User: A glycine, its backbone unshielded by any side chain, sits in a loop of my target, the DUF3168 domain-containing protein. How does this antibody Fv meet it?

Target: MANHIRQQIRERAGTVLTGLTTTGSNVFETRIYPLENTNLPALVIYTKNETSEPIVISTNRLMSRELELIVEVYVKQTSNFDDQVDKICKEVEVAISADTTLNSLAKDCFLQSTEIEYNTEGEQPLSYAVLTFLTNYYVQETAPDVAV

Starting Fv: VH: DVQLQESGPSLVKPSQTLSLTCSVTGDSVTAIAWSWIRKFPGNRLEYMGYVATDGNAFYNPSLKSRISITRDTSKNQYYLDLNSVTTEDTATYYCANRALDYWGQGTLVTVSA VL: DIVLTQSPATLSVTPGNSVSLSCRASQSVDEKLHWYQQKSHESPRLLIKYADELQSGIPSRFSGSGSGTDFTLSINSVETEDFGMYFCQQDEQRFPTFGGGTKLEIK

Predicted complex (target, then binder):
């Protein structure tokens, strides 16, 4: 039995985002992970809220799901962290836009929102961006491990 | 399904440039990062470098002055050029994605006079 | 570079018995340690990702454990198709490195 499509989507995003110019191998697929300076700049990839709607009325419904695929961008506190955050965001956005079906797991994946958090108090990691990619995929109700 | 196919010469003379092509089907050379790896006689694997989604290339420092990895998006191919080869560059060369979960079949390249 | 040391270099086993292969890293790689099988004249095949995540299509007799610097690949009840080379690979740095391999052979 294959993994849930939501897990496969997260893992594909990790593949797409590994090796980017600025973050390299610093890609983490856990929502809460203690980041050390040797791991920055970094991407943290996870899924958040998902809504499901039946498309047909039947005993094994075709479900349309809208999944929030979250990419968090973390940088070291430096004098030009704004530029670093924007550079990484650009790299992430370009990479995802080149694979909007996430290798045919989804019907679409697009940037819904970007939230930038700037902390002037010197804590580590300080600055980050939260990119929310809205990801639409379909499954049969009884087979959430198979994309339709 | 993703498929990778290496092509190029099987024999190269010392001091020449080794040039290999990887043809990618089932994925895109711009969607993810793509790598070259080689396996020496005696089963030692060496990661050579990769080209990132933005076209920038990153090379193992052990090869930095001799290696070039480029791509052609219109052909969905990427390339290895290794300059000034010696017999110590004799190996089986593999293309693979950066995550190393898709590999080509490998091509043996022998460097000899 | 992070050096991965695999032991033993060769492991002879009778089919049906269980084995464990060791990989030790010269510095912490956290959980970013992967395992590959390579049979003669084939390309490497990914078995285990992130120390313990069994890949799709890989038999459940394979399992992985460890974190930091010490990692183990276990094969429960070895089958004849399992003979070949096994490599560990770290993905902590921009450029992965590989262990020297363990040859699993029939006793």
């Amino acid at each position: 039995m294959a993994n849930h499509i939501r897990q496969q989507i997260r893992e594909r995003a990790g593949t797409v985002l590994t090796g980017l110019t600025t973050t390299g191998s610093n890609v983490f697929e856990t929502r809460i992970y203690p980041l050390e300076n040797t791991n920055l700049p970094a991407l943290v990839i996870y899924t958040k809220n998902e809504t499901s709607e039946p498309i047909v009325i039947s005993t094994n419904r075709l479900m349309s799901r809208e999944l929030e695929l979250i990419v968090e961008v973390y940088v070291k506190q430096t004098s030009n962290f704004d530029d670093q955050v924007d550079k990484i965001c650009k790299e992430v956005e370009v990479a995802i836009s080149a694979d909007t079906t996430l290798n045919s797991l989804a019907k679409d994946c697009f940037l819904q929102s970007t939230e930038i958090e700037y902390n002037t108090e010197g804590e580590q990691p300080l600055s980050y961006a939260v990119l929310t990619f809205l990801t639409n995929y379909y499954v049969q109700e009884t087979a959430p491990d198979v994309a339709v | 399904d993703v498929q990778l196919q290496e092509s190029g010469p099987s024999l190269v003379k010392p001091s020449q440039t080794l040039s290999l092509t990887c043809s990618v089907t089932g994925d895109s050379v711009t969607a993810i990062a793509w790598s070259w790896i080689r396996k020496f006689p005696g089963n030692r694997l060496e990661y050579m470098g990769y080209v990132a989604t933005d076209g920038n290339a990153f090379y193992n420092p052990s090869l930095k002055s001799r290696i070039s990895i480029t791509r052609d998006t219109s052909k969905n191919q990427y390339y290895l050029d290794l300059n000034s080869v010696t017999t110590e560059d004799t190996a089986t060369y593999y293309c693979a994605n950066r995550a190393l979960d898709y590999w080509g079949q490998g091509t043996l390249v022998t460097v000899s006079a | 570079d992070i050096v991965l040391t695999q032991s033993p270099a060769t492991l002879s086993v009778t089919p049906g018995n269980s084995v464990s292969l060791s990989c030790r890293a010269s510095q912490s790689v956290d959980e970013k340690l992967h395992w590959y099988q390579q049979k003669s004249h084939e390309s490497p095949r990914l078995l285990i990702k992130y120390a313990d995540e069994l890949q799709s299509g890989i038999p459940s007799r394979f399992s992985g454990s460890g974190s930091g610097t010490d990692f183990t690949l276990s094969i429960n009840s070895v089958e004849t198709e399992d003979f070949g080379m096994y490599f560990c690979q770290q993905d902590e740095q921009r450029f992965p490195t590989f262990g020297g391999g363990t040859k699993l052979e029939i006793k």

Expert: That is Gly19, and it lies against HC Tyr50. HC and LC mark the binder's heavy and light chains, and unprefixed residues are the target's. Numbering is sequential along each chain. Every structure here, and every gain or loss in binding, is a computational estimate rather than a measurement.

User: Does the candidate with HC Asp27 to Asn and HC Tyr50 to Leu improve binding?

Expert: No, it is a large predicted regression. At the start, HC Asp27 forms a salt bridge with Arg12, while HC Tyr50 rests on Gly19 and hydrogen-bonds to its backbone. The candidate has no reliable pose. Losing the charge or the phenol ring could be responsible.

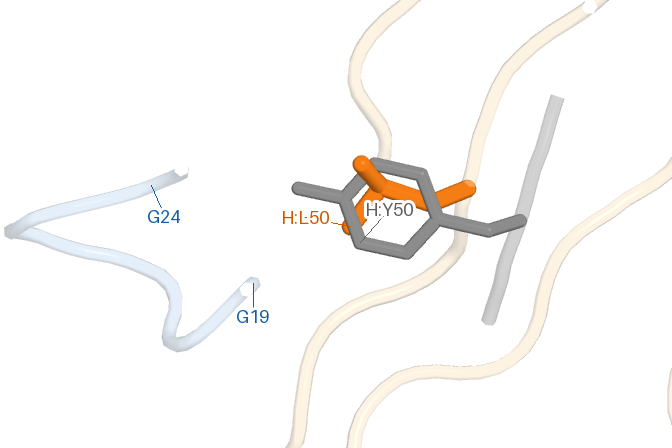
HC Tyr50 to Leu is shown near Gly19 and Gly24, with the old side chain gray, the new one orange and target residues blue. Dashes in these pictures mark polar contacts in a single prediction; the text goes by what most predictions agree on, which may be fewer bonds.

User: Would HC Asn56 to Ser, HC Arg98 to Lys and LC Arg94 to Asp give the target a stronger partner?

Expert: No, a far weaker one is predicted, with no dependable placement. Originally, HC Asn56 hydrogen-bonds to Thr21, LC Arg94 bonds to that residue's backbone, and HC Arg98 leans on Thr18. Aspartate cannot replace arginine as a hydrogen-bond donor, which is one possible cause.

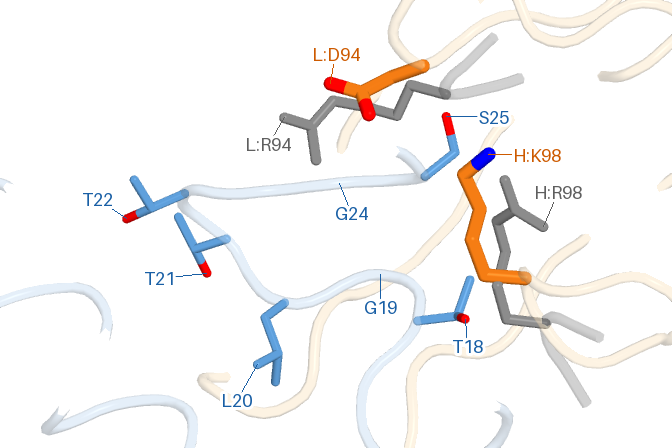
HC Arg98 to Lys and LC Arg94 to Asp appear with Thr18 through Thr22, Gly24 and Ser25.

User: With HC Gly26 to Ala and HC Tyr50 to Phe, would the complex be more or less stable?

Expert: Much less stable, by prediction, and its geometry is uncertain. Phenylalanine lacks the hydroxyl that bonds to Gly19, which may matter. But HC Gly26, which only grazes Asn103, could also need its flexibility.

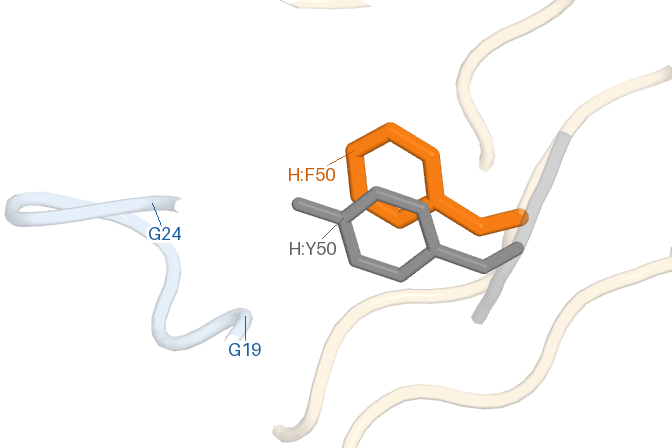
HC Tyr50 to Phe is shown beside Gly19 and Gly24.

User: I'm worried HC Thr53 to Val and LC Glu92 to Met might wreck binding. Should I be?

Expert: No, they are expected to enhance it. HC Thr53 only brushes Val16, Leu20 and Ala95, whereas valine, similarly shaped but nonpolar, settles against Ala95. LC Met92 keeps the backbone hydrogen bond to Ser25, and LC Glu53 no longer sits close to the like-charged Glu11. Better packing and less repulsion may both contribute. This becomes the working design.

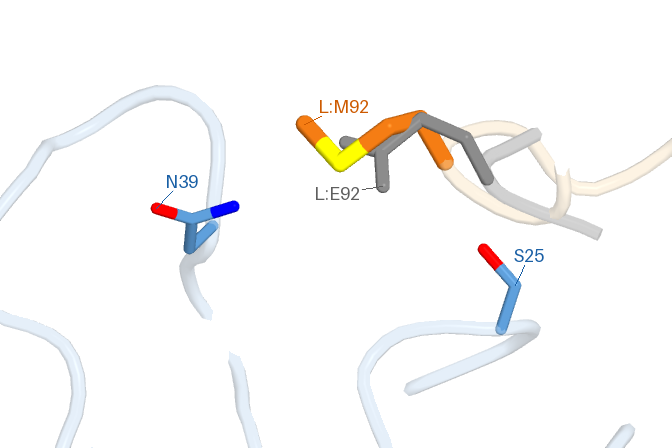
LC Glu92 to Met appears with Ser25 and Asn39.

User: Does adding HC Ala99 to Leu and LC Glu53 to Thr represent an improvement?

Expert: Yes, a predicted improvement. HC Ala99 hardly reaches Thr15, while the longer leucine lies against both Thr15 and Thr18, plausibly covering their methyl groups. LC position 53 makes no lasting contact before or after, though removing its charge could help too. Both edits are carried forward.

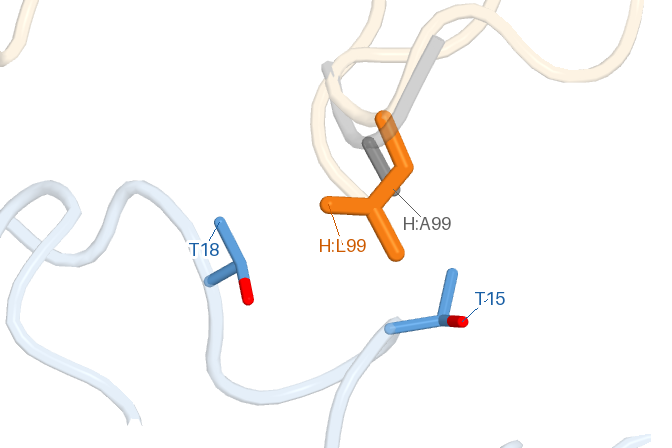
HC Ala99 to Leu is shown with Thr15 and Thr18.

User: Would HC Tyr50 to Ile and HC Ala52 to Thr make a stronger partner than the working design?

Expert: No, a much weaker one in the prediction, without a credible pose. Isoleucine cannot reproduce the tyrosine's hydrogen bond to Gly19. HC Ala52 skims that same glycine, so a branched threonine might crowd it.

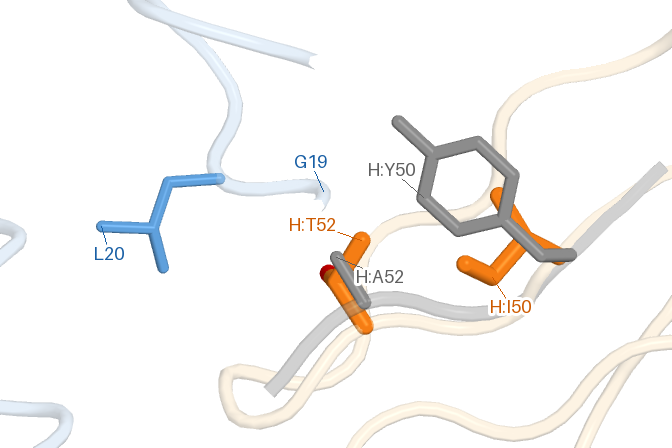
HC Ala52 to Thr and HC Tyr50 to Ile are overlaid on the earlier design's pose, beside Gly19 and Leu20.

User: If HC Ile32 to Leu and LC Arg94 to Tyr went in, would stability rise or fall?

Expert: Computed stability falls sharply, and no convincing arrangement emerges. In the working design, HC Ile32 nestles against Thr15 and Val16, and LC Arg94 hydrogen-bonds to the backbone of Leu20 and Thr21. Tyrosine probably cannot bridge that stretch as arginine does, although the leucine may share the blame.

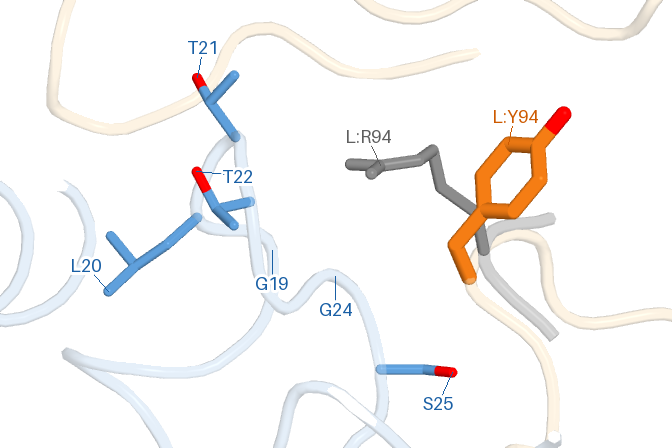
LC Arg94 to Tyr is overlaid on the earlier design's pose, with Gly19 through Thr22, Gly24 and Ser25.

User: Should I worry about HC Asp27 to Leu, HC Asp54 to Val and HC Asn97 to Val?

Expert: Yes, binding is predicted to worsen greatly. The salt bridge from HC Asp27 to Arg12 and the hydrogen bond from HC Asp54 to Thr21 disappear. The antibody sits differently, with HC Leu27 against Ile57 and HC Val54 just reaching the target's Glu53. HC position 97 has no steady contact either way. The aspartates may help orient the binder.

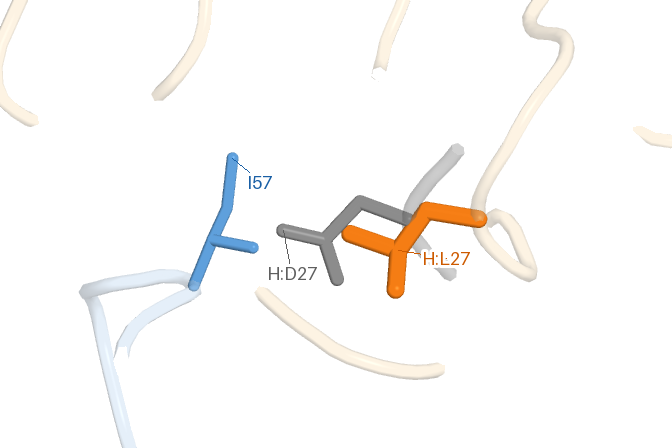
HC Asp27 to Leu appears near Ile57, with the old binder superimposed on the new pose.

User: Is the candidate with HC Asn97 to Leu and LC Asp91 to Thr an improvement?

Expert: No, it is a steep computed regression with no trustworthy pose. HC Asn97 has no regular target partner, and LC Asp91 only grazes Ser25, so the contacts do not explain this. Either might support the antibody's own loops.

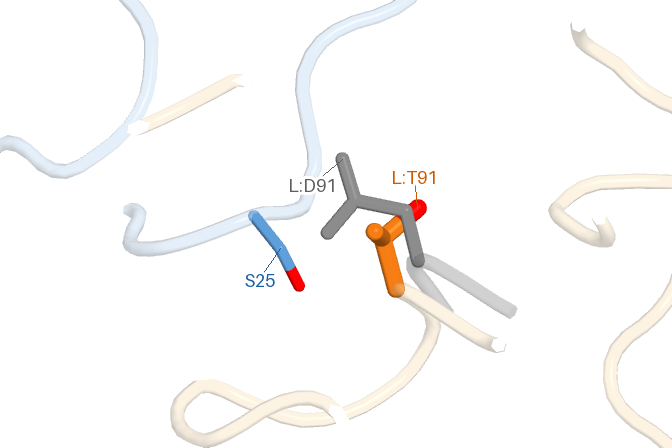
LC Asp91 to Thr is shown beside Ser25.

User: Could HC Tyr50 to His and HC Arg98 to Lys give the target a stronger partner?

Expert: No, a far weaker one is expected, and its placement is unresolved. Histidine can hydrogen-bond but may be too short to reach Gly19 as tyrosine does. Lysine keeps arginine's charge, yet might fit Thr18 less well.

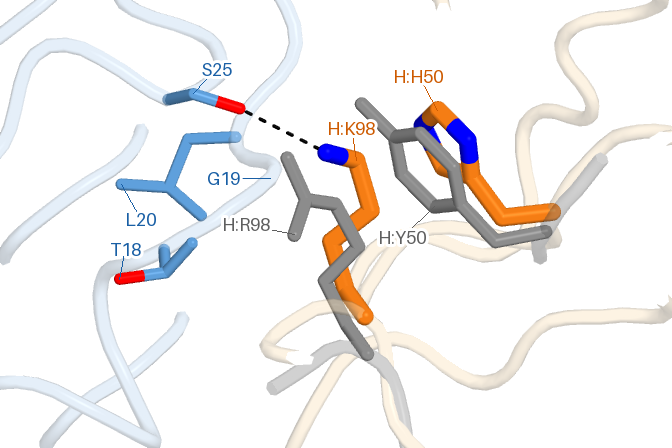
HC Arg98 to Lys and HC Tyr50 to His appear with Thr18, Gly19, Leu20 and Ser25.

User: Would HC Val53 to Ala, HC Phe58 to Trp and LC Lys32 to Gln make the complex more or less stable?

Expert: Far less stable, as modelled. HC Ala53 loses Ala95 and merely skims Val16 and Leu20. LC Lys32 bonds to the backbone of Ser25 and Val27 and lies along Phe28, whereas glutamine only brushes Ser25, Phe28 and Asn39. HC Trp58 still covers Thr21. Elsewhere, HC Asp54 gains contact with Leu20, but HC Arg98 leaves Thr18. The grip seems to loosen in several places.

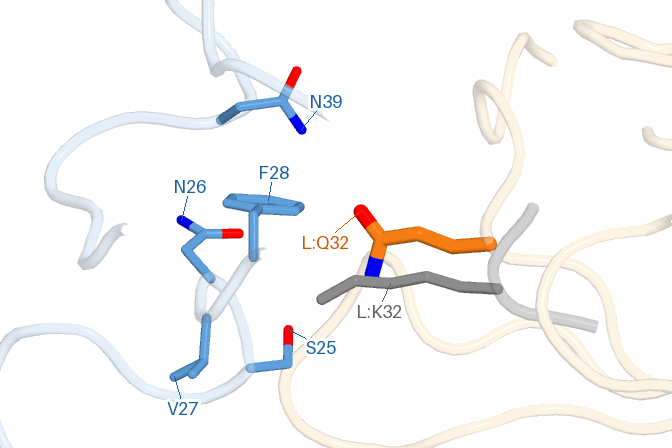
LC Lys32 to Gln is shown with Ser25 through Phe28 and Asn39.

User: I'm worried HC Gly26 to Thr and HC Ala33 to Leu might ruin binding. Should I be?

Expert: Yes, predicted binding is much worse. Their respective light contacts with Asn103 and Thr18 vanish, and the pose shifts. HC Asp27 loses Arg12, HC Ala31 loses Asp99, and HC Ile32 loses Thr15. HC Val53 picks up Val94 and HC Asn56 presses on Thr21, but HC Asp54 approaches the like-charged Glu91. The added bulk probably displaces CDR-H1.

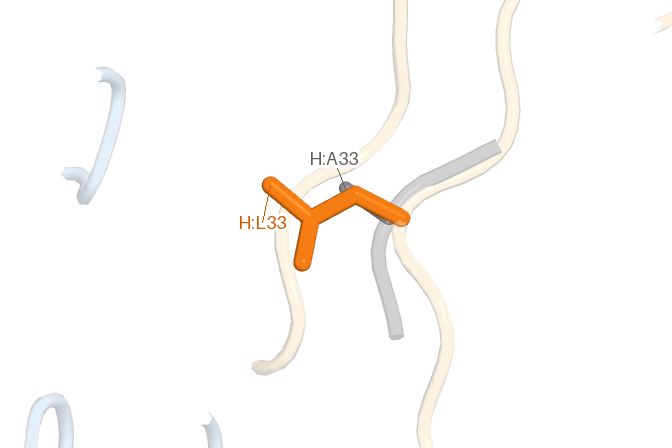
HC Ala33 to Leu is shown with the old binder superimposed on the new pose and no target residue near enough to draw.

User: Do HC Ala52 to Asp and LC Arg94 to Pro improve binding?

Expert: No, the prediction is a major regression with no clear pose. Proline cannot donate arginine's hydrogen bonds to Leu20 and Thr21, and aspartate puts a charge where alanine lightly meets Gly19. Either could disrupt recognition of this loop.

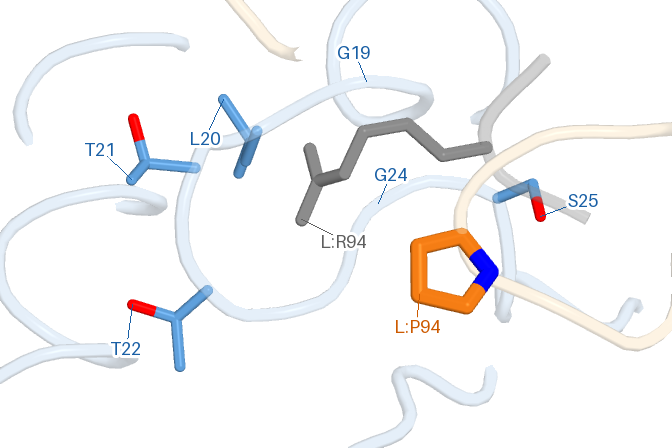
LC Arg94 to Pro appears with Gly19 through Thr22, Gly24 and Ser25.

User: Would HC Ala31 to Asp, HC Ile32 to Leu and HC Phe58 to Trp make a stronger partner?

Expert: No, a much weaker one is predicted. HC Leu32 keeps Thr15 and Val16 and adds Arg12, and HC Trp58 stays on Thr21. HC Asp31 still meets Asp99, but now brings negative charges together. Repulsion is a plausible cause, though no candidate isolates it.

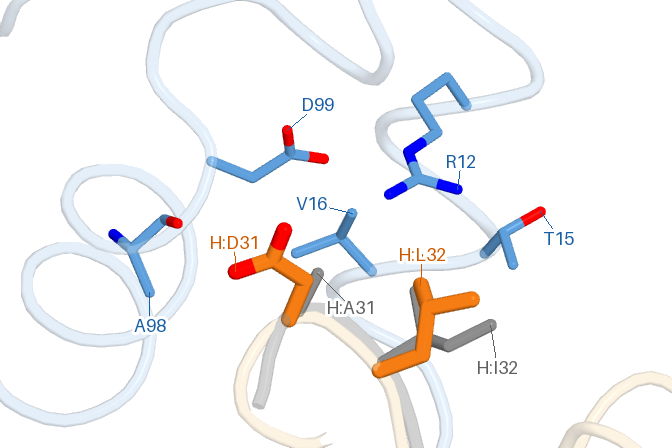
HC Ile32 to Leu and HC Ala31 to Asp are shown with Arg12, Thr15, Val16, Ala98 and Asp99.

User: If HC Asn56 to Ser, HC Arg98 to Ile and LC Asp30 to Leu went in, would the complex be more or less stable?

Expert: More stable, by prediction. HC Ile98 takes over arginine's contact with Thr18, suggesting that this spot needs no charge. HC Asn56 by now only grazes Thr21, as does serine. LC Leu30 lightly touches Phe28 and Asn39, where aspartate has no steady contact. These small contact changes do not single out a cause. All three edits join the working design.

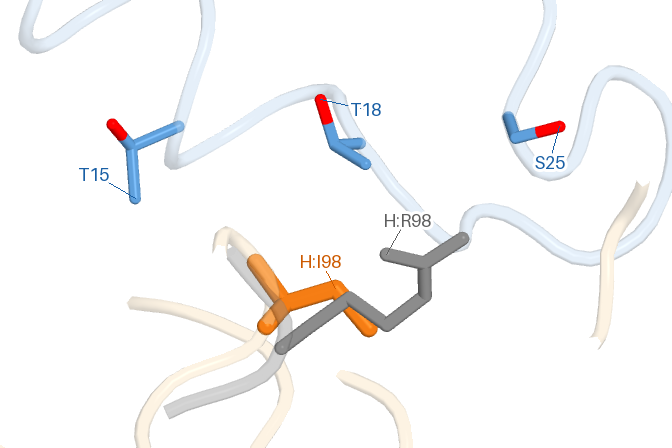
HC Arg98 to Ile appears with Thr15, Thr18 and Ser25.

User: Which design is best overall?

Expert: The current working design, which is predicted to bind far better than the start. It carries HC Thr53 to Val, HC Asn56 to Ser, HC Arg98 to Ile, HC Ala99 to Leu, LC Asp30 to Leu, LC Glu53 to Thr and LC Glu92 to Met.

Final Fv: VH: DVQLQESGPSLVKPSQTLSLTCSVTGDSVTAIAWSWIRKFPGNRLEYMGYVAVDGSAFYNPSLKSRISITRDTSKNQYYLDLNSVTTEDTATYYCANILLDYWGQGTLVTVSA VL: DIVLTQSPATLSVTPGNSVSLSCRASQSVLEKLHWYQQKSHESPRLLIKYADTLQSGIPSRFSGSGSGTDFTLSINSVETEDFGMYFCQQDMQRFPTFGGGTKLEIK

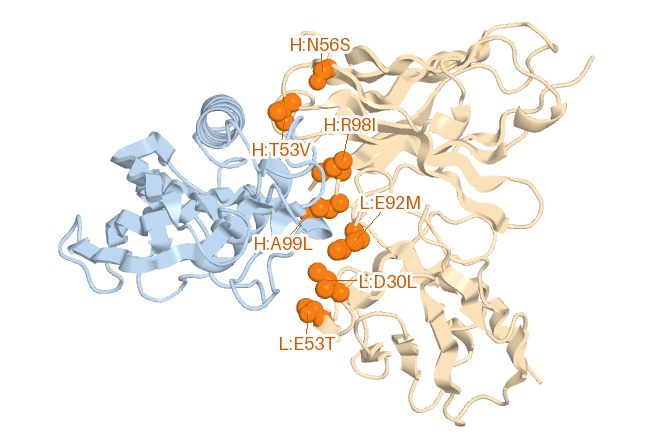
The whole final complex shows the target in pale blue, the binder in pale orange and side chains changed from the start as orange spheres.

User: What does this target want from a binder?

Expert: The predictions favor hydrogen-bond donors facing its exposed backbone: HC Tyr50 at Gly19, LC Arg94 at Leu20 and Thr21, and LC Lys32 at Ser25. The backbone of LC positions 91 to 93 also holds Ser25, while that of HC Gly26 bonds to Asn103. Acidic HC Asp27 pairs with Arg12, and LC Glu31 bonds to Tyr33.

Around these, they favor nonpolar packing: HC Ile32 on Thr15 and Val16, HC Val53 on Ala95, HC Phe58 on Thr21, HC Ile98 on Thr18, and HC Leu99 across Thr15 and Thr18.

They disfavor candidates that replace those donors or HC Asp27, put an acid at HC Ala31 beside Asp99, or enlarge HC Gly26, HC Ala33 or HC Ala52. Because every candidate combines edits, each position's individual role remains an inference.